Designing a minibinder against an ABC transporter substrate-binding protein

Charged side chains are easily satisfied by water, so a binder must offer them good partners wherever it covers them. This site, on a bacterial ABC transporter substrate-binding protein, posed that problem across helices and loops where acidic and basic groups lay beside small nonpolar patches. All structures and outcomes described here were computed, and none was measured in an experiment.

Target sequence: MSKTLFASLLGACALTLPMLPAAANDVLAAAQAEGEYVSYGMSDDWVNLGTIFETIETKFGLKHTDTDMTSAEEITHLLAEKDAPVMDIADIGYDFLGRLLENDLAASYKNASWDSIPDQYKDPDGRWASSYWGAIAFLVNTDKVAVAPQTWNDLLKPEYKDQVCSRDPRVSTYATASVLAAAYANGGGEDNVQPGLDWFQQLRDSGNLREGVVLNVASVQKGECPISLVYDFDGFAKRDATGLPLDVIIPTDGTVGMLFAQYISAVAPHENAAKVAIDFLFSDEGQALLADGYAHPTRDIALSDEVKAKTLPASAYANVHFPSNLPAFSAAIKSIAEGWDKLAK

Starting minibinder, 89 residues: MSRQEEILAEIRANFKRQVRKAAEAGMSPDTFEDYFVAAMARAFRQMRRENGDPDGGGDDFDDVPEDEFVEMKKELLEEFREYQEEEEE

The predicted pose of the binder on its target:
Amino acid sequence: MSKTLFASLLGACALTLPMLPAAANDVLAAAQAEGEYVSYGMSDDWVNLGTIFETIETKFGLKHTDTDMTSAEEITHLLAEKDAPVMDIADIGYDFLGRLLENDLAASYKNASWDSIPDQYKDPDGRWASSYWGAIAFLVNTDKVAVAPQTWNDLLKPEYKDQVCSRDPRVSTYATASVLAAAYANGGGEDNVQPGLDWFQQLRDSGNLREGVVLNVASVQKGECPISLVYDFDGFAKRDATGLPLDVIIPTDGTVGMLFAQYISAVAPHENAAKVAIDFLFSDEGQALLADGYAHPTRDIALSDEVKAKTLPASAYANVHFPSNLPAFSAAIKSIAEGWDKLAK
Amino acid sequence: MSRQEEILAEIRANFKRQVRKAAEAGMSPDTFEDYFVAAMARAFRQMRRENGDPDGGGDDFDDVPEDEFVEMKKELLEEFREYQEEEEE
């Protein structure tokens, strides 16, 4: 009788937490009282985000829901929902950051790892930060391609006739990034996209561009895209999903590294849960989980032996160009779409 | 009429009804374009789900008729800018 009662009282006393800084305890306790957070554009199968969200729930007790959206949809939902807020955090393409900022849609929050994020990957005012990037790469089915291309100019060779899948940059951010990558490889960049457009004109003129094929797991599985232009992390993910002998090749003559940014809604209904989730995403553990999804973490963290065995060494990325200026990048996007519209068919 | 043609006609009609109001409300051309792109993305995602196709992902969406998308966007943005110029005068 008395031992059972005594054990019950000891159990209650054992719940005392260690003394933490008051600000950290206040945020976590408030997040747990909120109980949940909502995201847009953060699908479970994208860059291992599902494992990240599961880990946040296990560690902090926060439940998560996501609505899969494009960056344009995110902007329009946030604008429409100002008076009845829903979203707490989101992943958005770098090309939409101007509209995010112009419409005051993001809260200022410098996450717990802020000082260790290089300046090129974050907003100095804390309205966004990038937790990962990806490079435009060649995804090559080695069962269908005897000699893998190593450069953009290799893709113009007659041996690749009707083998190079790309989307239309007027509707596809992958294709827009691919035109920019080709521009960097041919003496252009975000301030001069014409060399990339000229390269794609040559690809079309050569008969090497396979048009009208939707680039997804199904088309890759069917062998419809022997060579694809994709983000490197997505190429590795497609290799795993299909089981096909797919090689990811970083063009040695140059390519683009594209940032994916995360932010907290300016009107987040669960602002403390949002802060906990964003802090985790940029933590050492969160960054390692993104690397398990084959993304390039923006913080300098140790990669696991498994990731190293399944990806490329740092030396493969020696010629990656990053966007340097949001206004210049926005103008480049528009120039690519306009220039594409003028290409000869 | 194909399902794609029905979607395009519905989006065009909806935006034609709203373009003046959007311009008079002081919406930027880039934000108006985002609304058009978002409507297209949502509609074609729904069509693909009705057909049992894989969910769309990222900023890309599948099965959109690219040339017609581009021509509709140009038409609507031109009207949008015309109403903005009237409002500023």

The binder met the target with its second helix, its third helix and the loop between them. Each round made replacements in the template, meaning the best binder so far, and was judged against it.

1. The first round combined T31Q/D60T. Thr31, in binder helix 2, grazed the target's Leu79 and Asn103, while Asp60 in the loop grazed its Thr70. The modelled interaction got much weaker. Both new residues kept those marginal contacts, but binder Asp62 lost its packing against target Val214. The loop may have been disturbed, though neither replacement could be blamed individually.

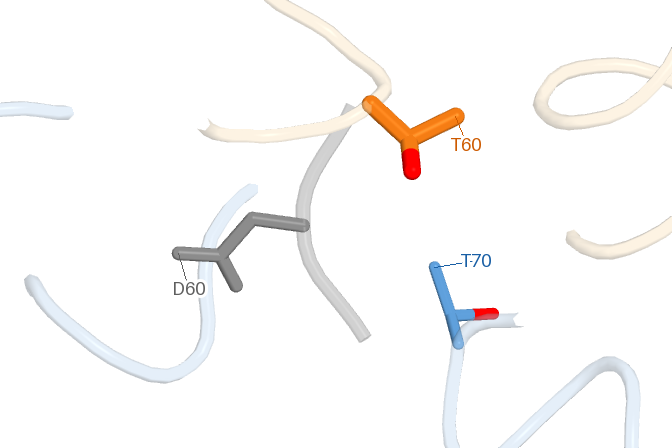
D60T near target Thr70, with the old side chain in gray, the new one in orange and target residues in blue. Here and below, any dashes link polar atoms that lie close in one sampled model; some don't hold up in repeat predictions, and the text doesn't count them.

2. D30N/R45S changed two charges in helix 2. Asp30 formed a salt bridge with the target's Lys334 and lay near its like-charged Glu102; Arg45 paired with its Glu73. A large predicted loss followed. The variant could not be placed reliably, plausibly because two ion pairs had been removed at once.

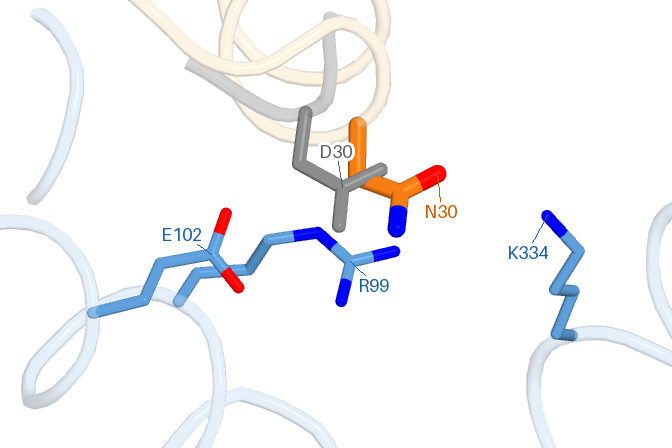
D30N with target Arg99, Glu102 and Lys334.

3. D60Y alone replaced the loop aspartate that grazed target Thr70. It was predicted to impair binding severely, and no dependable pose emerged. So light a contact did not explain the result, although a bulky ring might have been hard to fit into this loop.

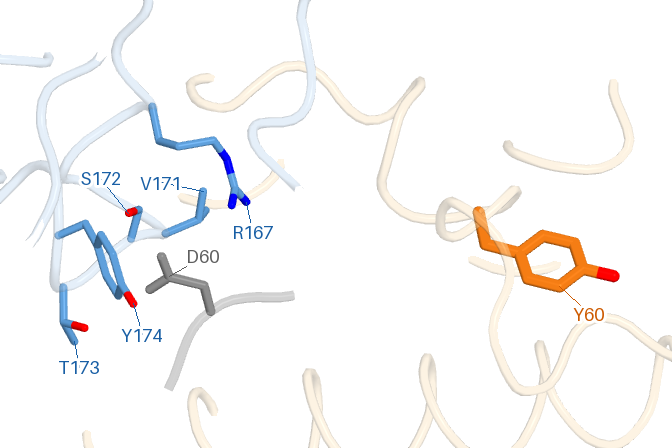
D60Y with target Arg167 and Val171 through Tyr174.

4. T31I exchanged a hydroxyl for an ethyl group at the residue brushing target Leu79 and Asn103. The variant was predicted to bind better and became the template. Ile31 rested against the target's Leu79 and Arg99, and binder Asp34 gained contact with target Ala72, although binder Ala38 left target Thr76. The added hydrocarbon probably suited the leucine and the aliphatic stem of the arginine.

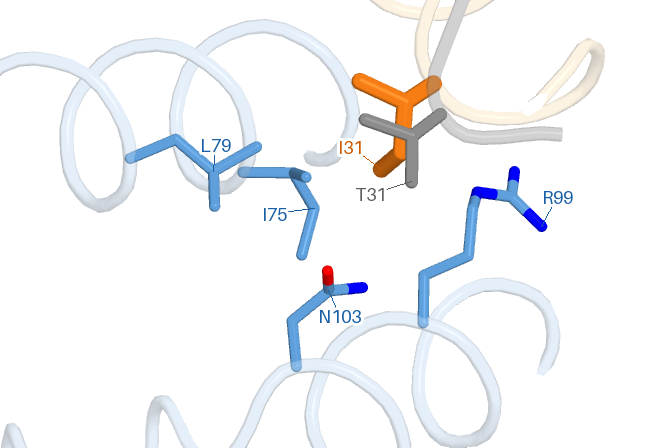
T31I with target Ile75, Leu79, Arg99 and Asn103.

5. In helix 3, D67Y replaced an aspartate that paired with the target's Arg170 while lying near its Asp168. The predicted loss was large, with no trustworthy placement of the binder. Losing the ion pair or adding bulk may have outweighed any relief from repulsion.

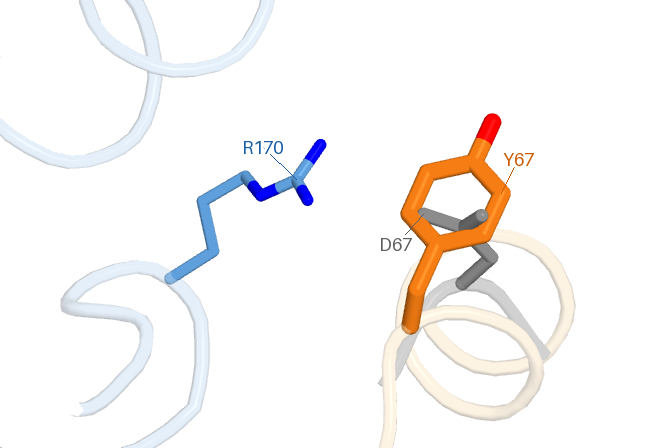
D67Y with target Arg170.

6. K73W put an indole in place of a helix 3 lysine that only skimmed target Arg170. Binding was predicted to be far worse, and the pose became uncertain. The old contact offered little explanation for this.

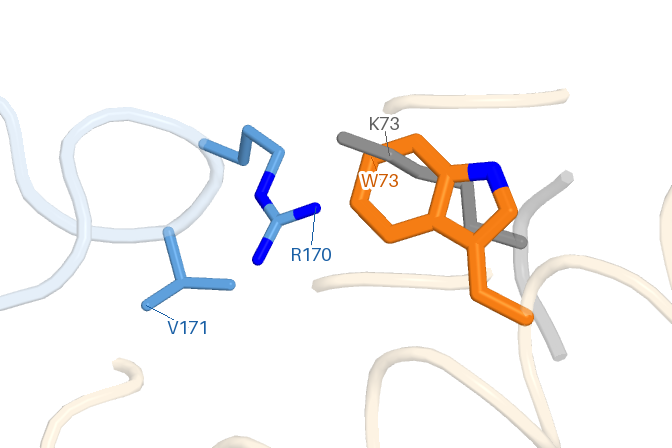
K73W with target Arg170 and Val171.

7. D30H replaced the helix 2 aspartate paired with target Lys334. This was predicted to impair binding greatly, again leaving no reliable pose. Neither histidine here nor asparagine in round 2 carried a negative charge, so the acid may have helped anchor these early templates.

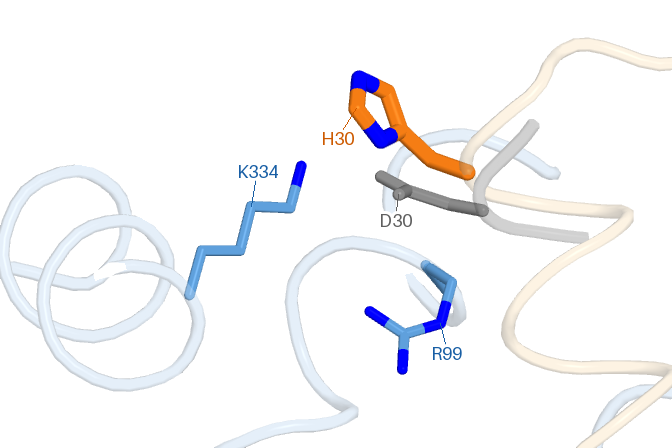
D30H with target Arg99 and Lys334.

8. A38N enlarged a helix 2 alanine lying against target Glu73. The modelled interaction became far weaker, and the binder had no convincing position. A methyl group probably fitted between the helices where a larger, polar amide could not.

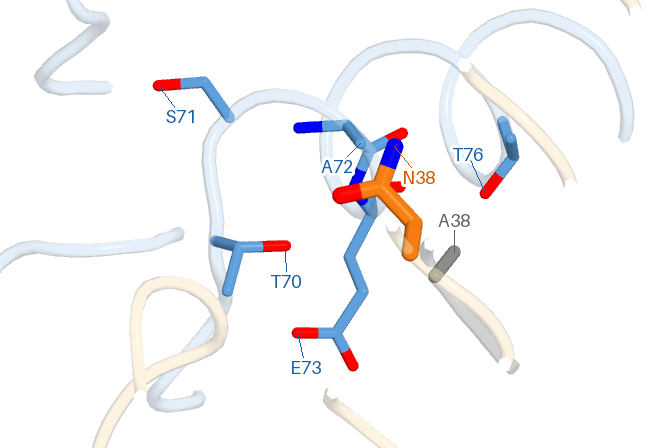
A38N with target Thr70 through Glu73 and Thr76.

9. E66N/D67E altered neighbors in helix 3. Glu66 paired with target Arg167, hydrogen-bonded to the backbone of the like-charged Asp168, and lay against Asp168 and Val171; Asp67 paired with target Arg170. The result was a large predicted loss. In a shifted pose, Asn66 held no steady contact, while Glu67 bridged to the target's Arg170 and Lys345. Binder Asp59 also lost a hydrogen bond to target Ser172 and approached target Asp234. Losing Glu66 seemed the likelier cause, but it was not tested separately.

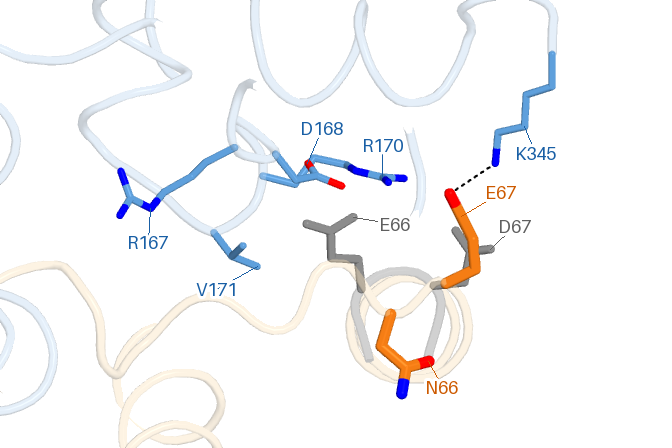
E66N/D67E with target Arg167, Asp168, Arg170, Val171 and Lys345.

10. Y35W enlarged the helix 2 ring that rested on target Thr76. The variant was predicted to bind worse. Trp35 only grazed Thr76, and the hydrogen bond from binder Asp59 to target Ser172 disappeared. The indole was perhaps the wrong shape to lie closely against this helix.

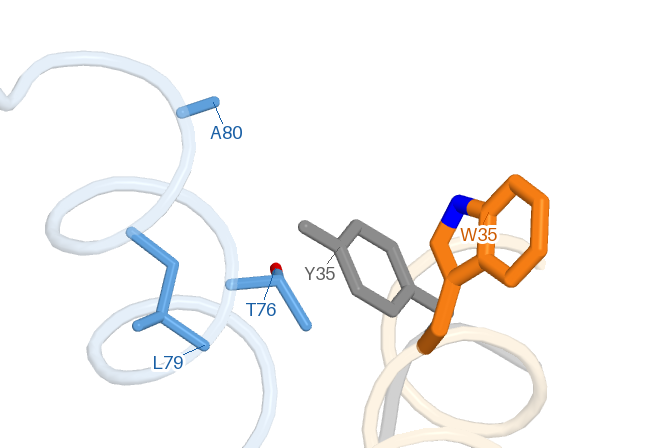
Y35W with target Thr76, Leu79 and Ala80.

11. D34T/Y35F came next. Asp34 touched the target's Ala72, Phe96 and Arg99, forming a salt bridge with the last, and Tyr35 lay against its Thr76. The modelled interaction got stronger, and both replacements entered the template. The pose shifted: Thr34 contacted Ala72, Ile75 and Arg99, hydrogen-bonding to the arginine, while Phe35 covered Thr76 and Leu79. Binder Ala38 gained target Ala72 and Thr76, and binder Arg49 paired with target Asp68. A less polar face probably seated the helix better, though the credit belonged to the pair.

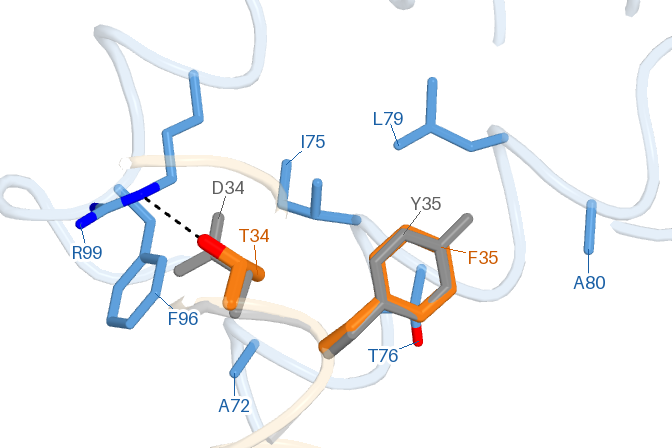
D34T/Y35F with target Ala72, Ile75, Thr76, Leu79, Phe96 and Arg99.

12. D55Y/D59E changed two loop acids: Asp55 sat near the target's like-charged Asp68, and Asp59 brushed its Thr173. Predicted binding stayed about the same, so the template was retained. Tyr55 lay against target Val217, and Glu59 hydrogen-bonded to the side chain and backbone of target Ser71. The cost of ordering and desolvating the loop may have offset these contacts.

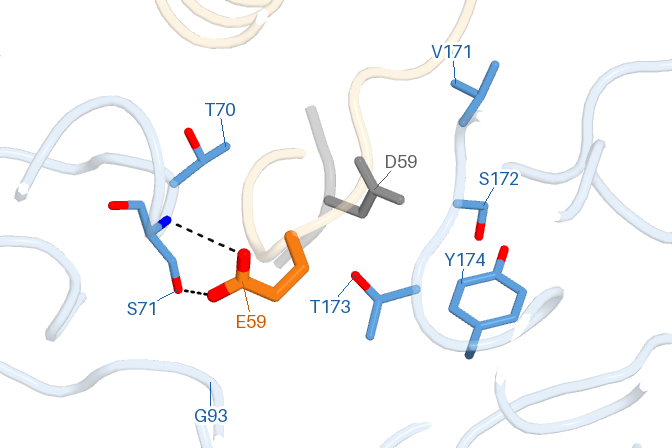
D59E with target Thr70, Ser71, Gly93 and Val171 through Tyr174.

13. F61I replaced a loop phenylalanine that touched target Val171 and made a backbone hydrogen bond to target Arg167. It brought a predicted gain and was carried forward. Ile61 kept the hydrogen bond but gave up the valine contact; meanwhile binder Asp60 settled against target Tyr174, and binder Ile31 against target Arg99. The smaller, branched side chain may have let the loop sit more favorably.

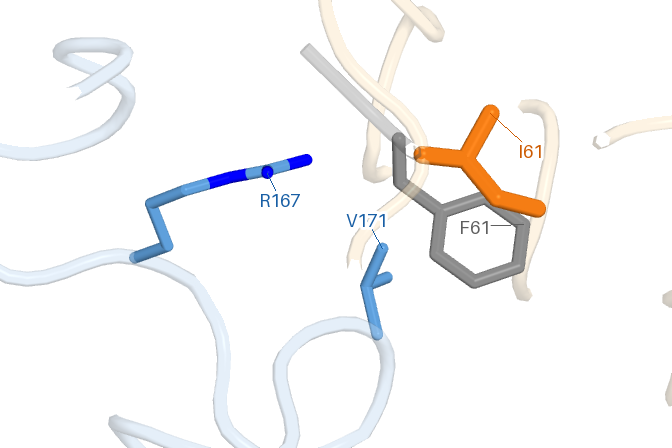
F61I with target Arg167 and Val171.

14. D62G removed a loop side chain that paired with target Arg167 and lay against target Val214. This was predicted to impair binding. Gly62 made only a backbone hydrogen bond to Arg167. Binder Val64 gained target Val171, but the binder's Arg49 and Asp60 lost the target's Asp68 and Tyr174, respectively. Lost packing and greater flexibility were plausible causes.

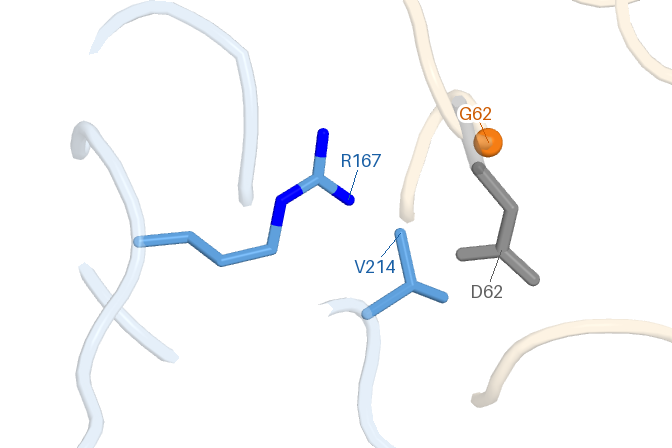
D62G with target Arg167 and Val214.

15. D62E lengthened the same aspartate, the partner of target Arg167 and Val214, by one methylene. Predicted binding was essentially unchanged, and the template stood. Glu62 kept the valine contact without the salt bridge, while binder Arg45 gained an ion pair with target Asp68. Read alongside the glycine variant, this suggested that a side chain against Val214 mattered more than the bridge.

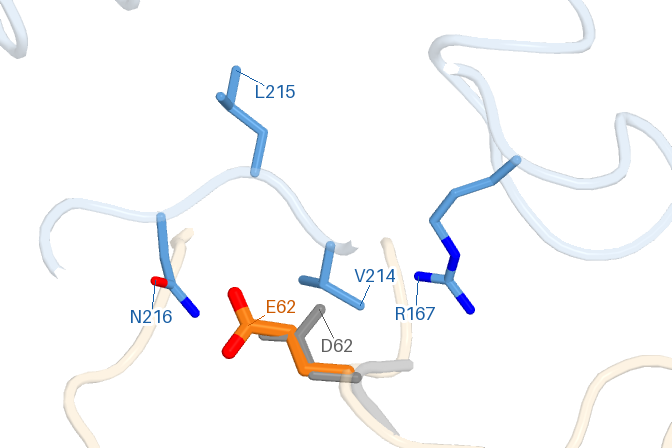
D62E with target Arg167, Val214, Leu215 and Asn216.

16. G58K added a long, basic side chain to a loop glycine that skimmed the target's Trp46 and Thr70. The modelled interaction was about as strong as before, and the replacement was not kept. Lys58 formed salt bridges with the target's Glu74 and Asp91, hydrogen-bonded to the backbones of its Gly41 and Asp91, and touched its Trp46 and Phe260. Stripping water from the lysine may have cost as much as these contacts returned.

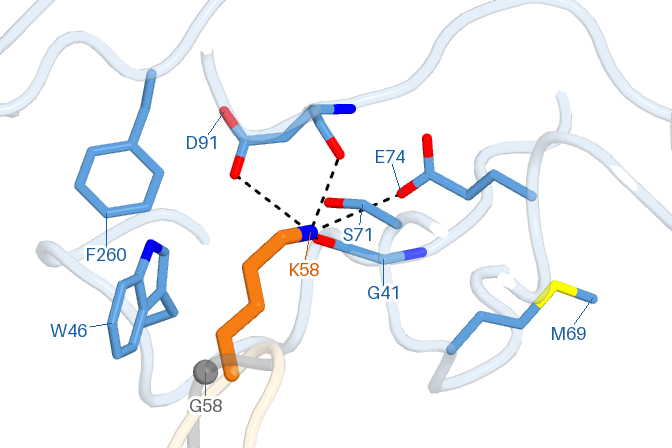
G58K with target Gly41, Trp46, Glu74, Asp91 and Phe260.

The best design overall was the template from round 13, carrying T31I/D34T/Y35F/F61I. It was predicted to bind far better than the starting design, with a confidently modelled interface.

Final sequence: MSRQEEILAEIRANFKRQVRKAAEAGMSPDIFETFFVAAMARAFRQMRRENGDPDGGGDDIDDVPEDEFVEMKKELLEEFREYQEEEEE

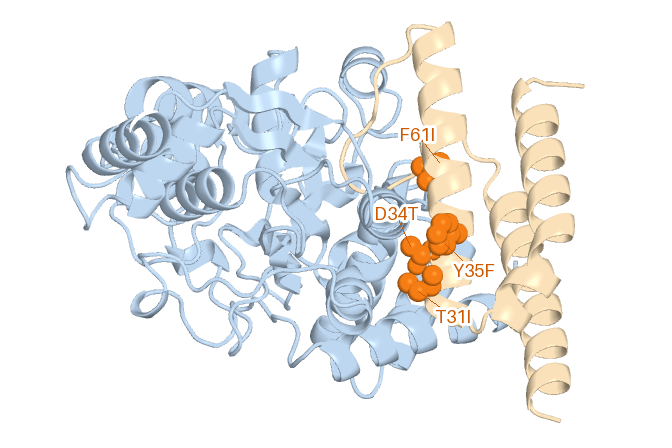
The final complex, with the target in pale blue, the binder in pale orange and the side chains that differ from the start as orange spheres.

Against the target helix running from Ala72 to Leu79, and nearby Arg99, the predictions favored a compact, mostly nonpolar binder face: isoleucine at 31, threonine at 34 together with phenylalanine at 35, and alanine at 38. Binder Arg45 and Arg49 flanked this face, pairing with target Glu73 and Asp68. Tryptophan at 35 and asparagine at 38 were disfavored. Aspartate was the safest choice at 30, although its salt bridge was absent from the final model.

Around the target's Arg167 and Arg170, the predictions favored keeping the binder's acids at 60, 66 and 67, with isoleucine at 61 and aspartate or glutamate at 62 to cover target Val214. They argued against glycine at 62 and against large aromatic rings at 60, 67 and 73. Extra contacts from loop positions 55, 58 and 59 brought no predicted advantage.